Substitutions in an Antibody Fv Modelled Against a PemK-like Protein

The target is a PemK-like protein from Actinomycetes.

Target sequence: MSTAEPLAQGSIVWVEFDSRQEQGGRRPAVIVAGDDYLEVVNTRLIVVPVTSVDRGWPSRVEVTGGDLGQPSWAMTEQIRTVSRSRVVDRAGSVDAVTLRQIRTWVRDFLDRAIR

Starting Fv (H: marks the heavy chain and L: the light, each numbered sequentially): VH: QVQLVQSGAEVKKPGSSVKVSCKASGGTFRDDNISWVRQAPGQGLEWMGWIWTDSGNTNYAQKFQGRVIITADESSNTAYMELNSLKSEDTAVYYCAKRGYEQLGSRNYIATTQLHIWGQGTMVTVSS VL: DIVLTQTPLSLPVSLGDQASISCRSSQSLLRDFFYNDLHWYLQKPGQSPKLLIYKISNRASGVPDRFSGSGSGTDFTLKISRVEAEDLGVYFCSQYDNSLKYTFGAGTKLELK

Every structure and every effect on binding described here comes from computation, not from experiment.

Trial 1. The H:Asn57Arg + L:Phe33Tyr + L:Tyr35Gly variant is predicted to bind far worse than the incumbent, the best design so far, which here is the starting Fv. In that design, H:Asn57 in CDR-H2 hydrogen-bonds to target Arg20. In CDR-L1, L:Phe33 lies against target Trp14, Pro28, Thr51, Ser52, Leu68 and Gln70, while L:Tyr35 rests on target Trp14, Arg26 and Asp89. The variant cannot be placed reliably, so its contacts are unknown. A positive charge near an arginine, an added hydroxyl and the loss of a ring could each do harm, but their effects cannot be separated. All are discarded.

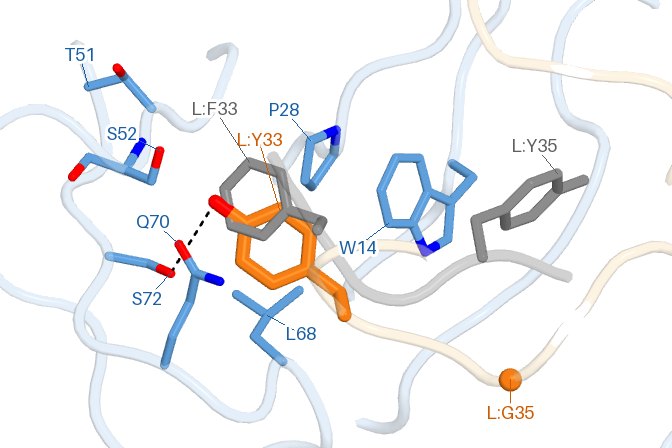
L:Phe33Tyr and L:Tyr35Gly near target Trp14, Pro28, Thr51, Ser52, Leu68, Gln70 and Ser72, with old side chains gray, new ones orange and target residues blue. Dashes in these pictures mark polar contacts in a single prediction; the text follows the consensus of the predictions, so the two can differ.

Trial 2. With L:Phe34Gly in place, predicted binding rises. The original ring in CDR-L1 only grazes target Trp14 and Gln70, and glycine keeps a marginal contact with Trp14. Its neighbors adjust: L:Phe33 gains contact with target Ser72, while L:Asp32 loses a backbone hydrogen bond to target Gln70. Removing a little-used ring and freeing the backbone may let the loop seat L:Phe33 better. The variant becomes the incumbent.

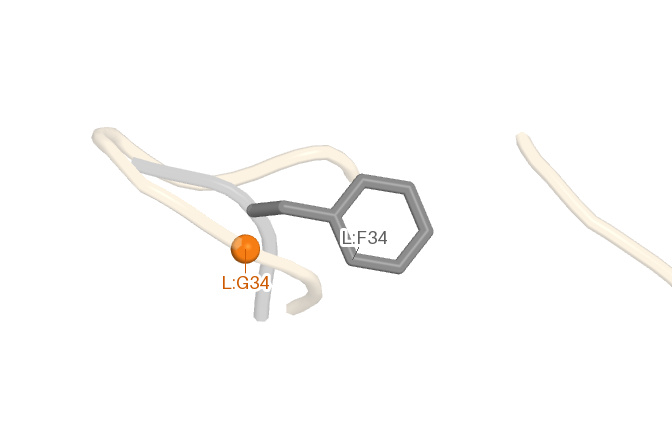
L:Phe34Gly, with no target residue near enough to be drawn.

Trial 3. After H:Trp52Phe, the Fv is predicted to hold the target more tightly than the incumbent does. Either ring at this CDR-H2 position lies against target Ser85 and Arg86. With phenylalanine, however, H:Asp31 in CDR-H1 gains hydrogen bonds to target Ser83 and Ser85, although H:Asp54 loses its salt bridge to target Arg86. The smaller ring plausibly preserves the packing while letting the serines approach CDR-H1. The substitution is carried forward.

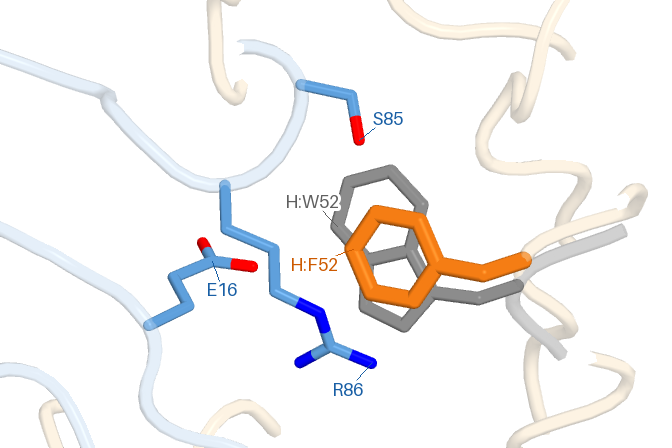
H:Trp52Phe beside target Glu16, Ser85 and Arg86.

Trial 4. H:Arg107Asn leaves predicted binding essentially as it is. The CDR-H3 arginine touches target Glu39 and forms a salt bridge with it, whereas the asparagine residue makes a backbone hydrogen bond to target Arg84. Next door, H:Asn108 trades its hydrogen bond to Arg84 for contact with target Pro6 and a hydrogen bond to the backbone of target Leu7. H:Leu104 leaves target Ala4, and L:Asn98 gains packing against target Arg26. The new contacts seem to offset the lost ones, and the incumbent stands.

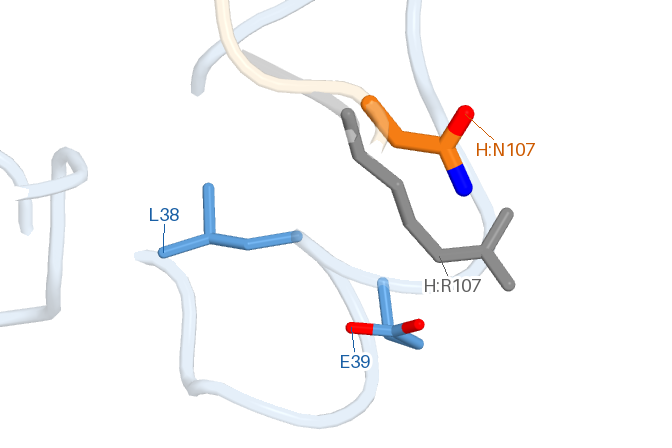
H:Arg107Asn beside target Leu38 and Glu39.

Trial 5. H:Thr113Asp appears, in the model, to compromise binding. Threonine at this CDR-H3 position sits against target Val88. Aspartate gives up that contact and forms a salt bridge with target Arg26. A new ion pair is not necessarily a gain: a carboxylate is costly to strip of water, and Arg26 already pairs with L:Asp37 in the starting design. Threonine probably suits the surface beside the valine better, and it stays.

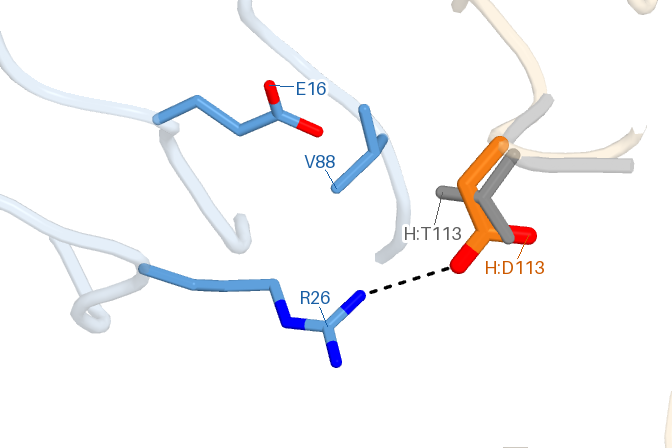
H:Thr113Asp among target Glu16, Arg26 and Val88.

Trial 6. For the L:Tyr96Phe variant, predicted affinity falls relative to the incumbent. This CDR-L3 tyrosine both touches target Glu16 and hydrogen-bonds to it. Phenylalanine contacts target Glu16 and Arg26 but lacks the hydroxyl, and the bond disappears. Farther away, H:Asp31 loses a hydrogen bond to target Ser85, and H:Phe52 loses its contact with the same serine. The hydroxyl likely satisfies the carboxylate and helps set the position of the whole Fv. Tyrosine is retained.

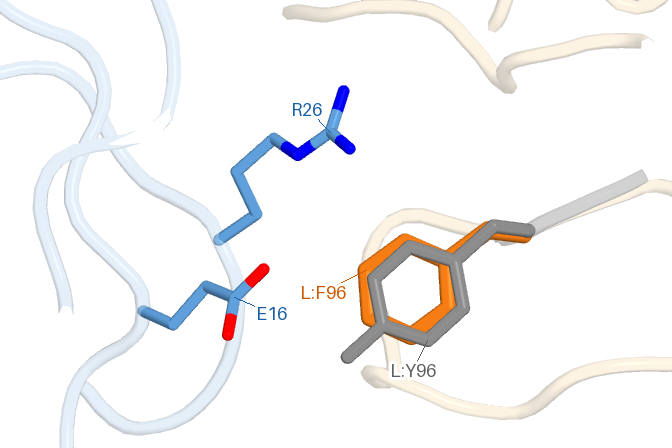
L:Tyr96Phe beside target Glu16 and Arg26.

Trial 7. The H:Glu102Thr + L:Phe33Ser + L:Leu100Pro variant is predicted to bind far worse. In the incumbent, H:Glu102 in CDR-H3 merely brushes target Ala4, but L:Phe33 nestles among target Pro28, Val50, Thr51, Ser52, Gln70 and Ser72, and L:Leu100 in CDR-L3 covers target Glu16, Gly25 and Arg26. None of the replacements keeps a stable contact. Hydrogen bonds from H:Asn57 to target Arg86 and from L:Tyr35 to target Asp89 also vanish, as does the contact of H:Phe52 with target Ser85. Lost light-chain packing is a likely cause, though no single substitution can be blamed. The incumbent stands.

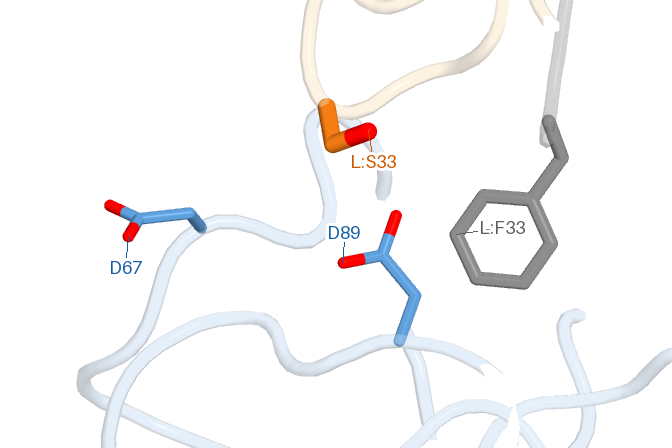
L:Phe33Ser, with the old binder laid onto the new pose and target Asp67 and Asp89 drawn.

Trial 8. With L:Asn98Asp in place, predicted binding stays about level. Both residues at this CDR-L3 position form a backbone-to-backbone hydrogen bond with target Arg26. Aspartate adds packing and a salt bridge to that arginine, while L:Phe33 loses contact with target Ser72. The shared backbone bond may matter more than the side chain, with the ion pair only repaying its costs. The substitution is not kept.

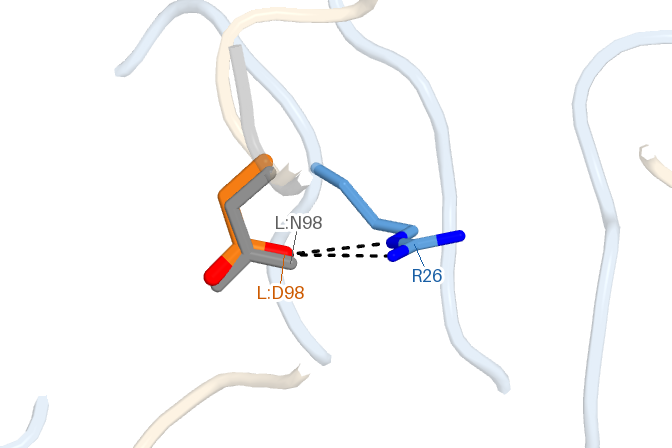
L:Asn98Asp beside target Arg26.

Trial 9. After H:Leu104Val, the Fv is expected to hold the target about as tightly as the incumbent does. The CDR-H3 leucine lies against target Ala4, Leu7 and Arg90, and the shorter valine only skims these residues and Glu5. Meanwhile, H:Gly105 gains a backbone-to-backbone hydrogen bond with target Ala4. Either that bond compensates or the leucine's packing is worth little. The incumbent is unchanged.

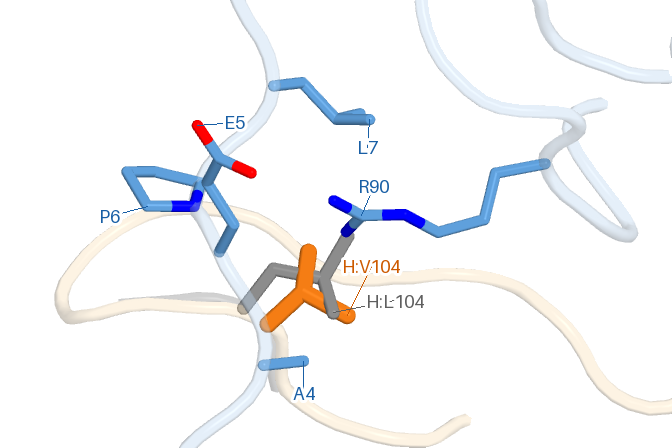
H:Leu104Val near target Ala4, Glu5, Pro6, Leu7 and Arg90.

Trial 10. H:Phe52Ala weakens predicted binding. Where phenylalanine covers target Ser85 and Arg86, alanine scarcely reaches Arg86, and the hydrogen bonds from H:Asp31 to target Ser83 and Ser85 are lost. Smaller is therefore not always better. Together with trial 3, this suggests a preferred size: enough ring to support the contact, but less bulk than tryptophan. Phenylalanine stays.

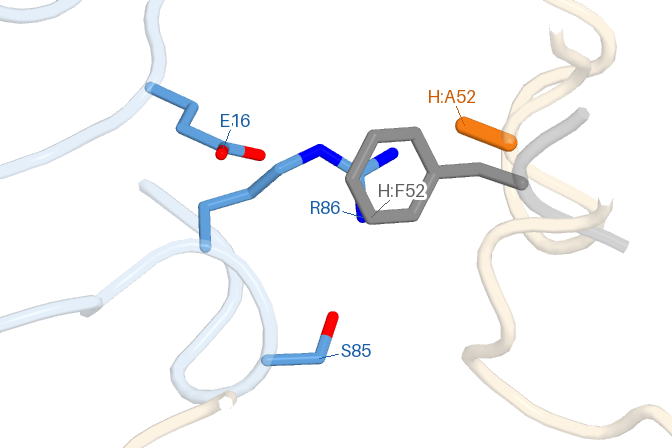
H:Phe52Ala beside target Glu16, Ser85 and Arg86.

Trial 11. H:Thr113Val appears to reduce binding in the model. Valine has nearly the shape of threonine and keeps the contact with target Val88, yet H:Asn57 loses its hydrogen bond to target Arg86 and L:Phe33 loses contact with target Thr51. The local contacts do not explain this result. Since aspartate also fares worse, the site may need threonine's combination of a branched shape and an uncharged hydroxyl. The incumbent stands.

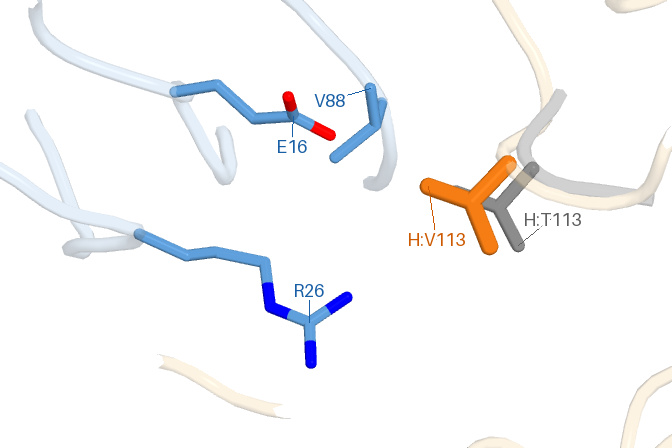
H:Thr113Val among target Glu16, Arg26 and Val88.

Trial 12. For the L:Leu100Ile variant, predicted affinity falls steeply. Isoleucine still touches target Glu16 and Gly25 but no longer meets Arg26. L:Asn98 also loses its backbone bond to that arginine, and H:Asn57 its hydrogen bond to target Arg86. The two side chains are isomers, but isoleucine branches closer to the backbone, which may disturb the fit of CDR-L3 against the target. The proline variant of trial 7 is consistent with a need for leucine's shape, though it carries other changes. Leucine is retained.

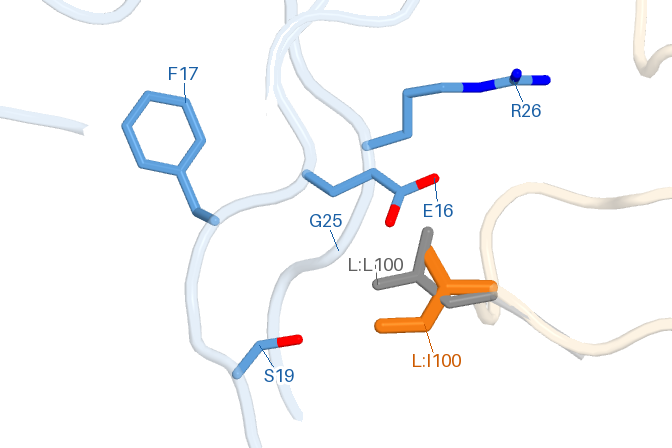
L:Leu100Ile near target Glu16, Phe17, Ser19, Gly25 and Arg26.

Trial 13. The L:Tyr35Leu variant is predicted to bind about as well as the incumbent. Leucine preserves the packing against target Trp14, Arg26 and Asp89 but cannot make the tyrosine's hydrogen bond to Asp89. Elsewhere, L:Asp32 gains a hydrogen bond to target Ser52 and L:Asn98 gains packing against target Arg26, while H:Phe52 loses contact with target Ser85. Nonpolar bulk thus seems sufficient here, unlike at L:Tyr96. With no clear gain, tyrosine stays.

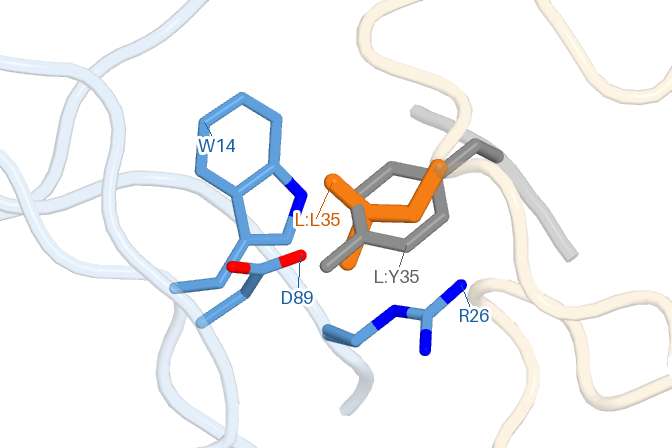
L:Tyr35Leu among target Trp14, Arg26 and Asp89.

Trial 14. With H:Asp31Phe + H:Arg99Thr + L:Tyr35Arg in place, predicted binding falls sharply. In the incumbent, H:Asp31 hydrogen-bonds to target Ser83 and Ser85, H:Arg99 in CDR-H3 forms a salt bridge with target Glu16, and L:Tyr35 engages target Trp14, Arg26 and Asp89. The model finds no trustworthy arrangement for the variant. Removing the polar partners of the serines and Glu16, or bringing a positive charge near Arg26, could each contribute, but the trial isolates none of these. The set is discarded.

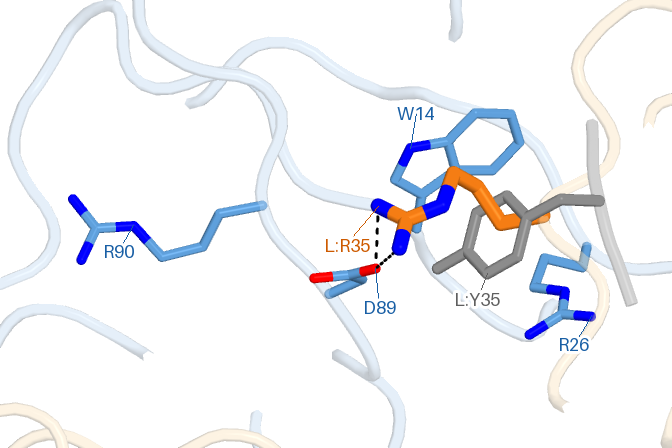
L:Tyr35Arg near target Trp14, Arg26, Asp89 and Arg90.

Trial 15. After H:Asn57Asp + H:Leu104Glu + H:His116Asp, the Fv is predicted to hold the target more tightly than the incumbent does. H:Asn57 hydrogen-bonds to target Asp18 and Arg86. Its replacement forms a salt bridge with Arg86 and hydrogen-bonds to the side chain and backbone of target Ser19, although it sits against the like-charged Asp18. H:Glu104 gives up the leucine's packing and only grazes target Thr3 and Ala4, while neither residue at H:116 in CDR-H3 makes a lasting contact. Elsewhere, H:Ser55 gains a hydrogen bond to target Arg86, H:Asn108 gains one to the backbone of target Leu7, and H:Arg107 reaches target Leu38, but H:Phe52 leaves target Ser85. The network around H:Asp57 is a plausible source of the gain, yet the credit belongs to the set, which is carried forward whole.

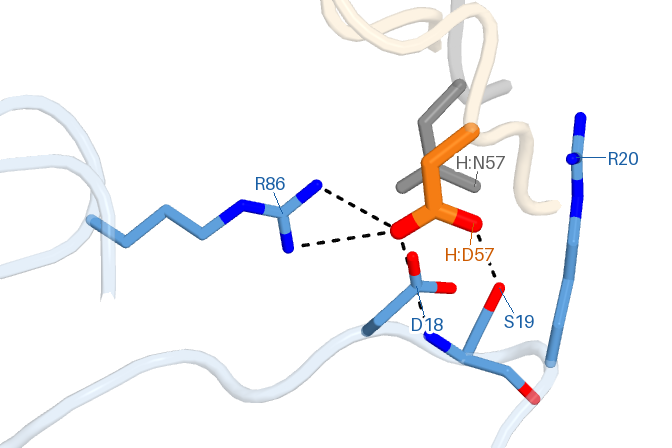
H:Asn57Asp among target Asp18, Ser19, Arg20 and Arg86.

The best design overall combines L:Phe34Gly + H:Trp52Phe + H:Asn57Asp + H:Leu104Glu + H:His116Asp. It is predicted to bind far better than the starting Fv, and its interface is modelled with confidence.

Final Fv: VH: QVQLVQSGAEVKKPGSSVKVSCKASGGTFRDDNISWVRQAPGQGLEWMGWIFTDSGDTNYAQKFQGRVIITADESSNTAYMELNSLKSEDTAVYYCAKRGYEQEGSRNYIATTQLDIWGQGTMVTVSS VL: DIVLTQTPLSLPVSLGDQASISCRSSQSLLRDFGYNDLHWYLQKPGQSPKLLIYKISNRASGVPDRFSGSGSGTDFTLKISRVEAEDLGVYFCSQYDNSLKYTFGAGTKLELK

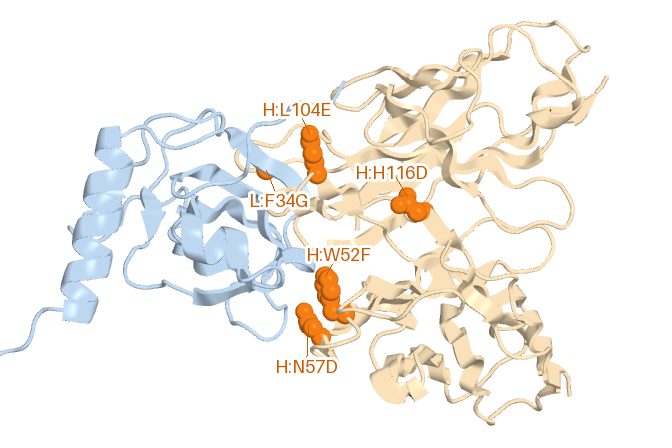
The whole final complex, with the target pale blue, the binder pale orange and the side chains that differ from the start as orange spheres.

Around target Glu16 and Arg26, the predictions favor precise shape and well-placed polar groups: leucine at L:100, a tyrosine hydroxyl at L:96 and an intact backbone bond from L:98. The final model also pairs H:Arg99 with Glu16 and L:Asp37 with Arg26. In CDR-L1, the predictions favor glycine at L:34 and accept tyrosine or leucine at L:35. L:Phe33 covers the patch around target Pro28 and Thr51, though it is never changed alone.

Along target Ser83 to Val88, they favor phenylalanine at H:52, threonine at H:113 and hydrogen bonding from H:Asp31. Aspartate at H:57, facing target Arg86, is favored as part of a combination. Positions H:104 and H:107 appear more tolerant of change.

The predictions argue against removing the ring at H:52 or the hydroxyl at L:96, and against assuming that near-identical shapes are interchangeable at L:100 or H:113. Nor do they reward further acidic partners for target Arg26, which bring no gain at L:98 and a loss at H:113.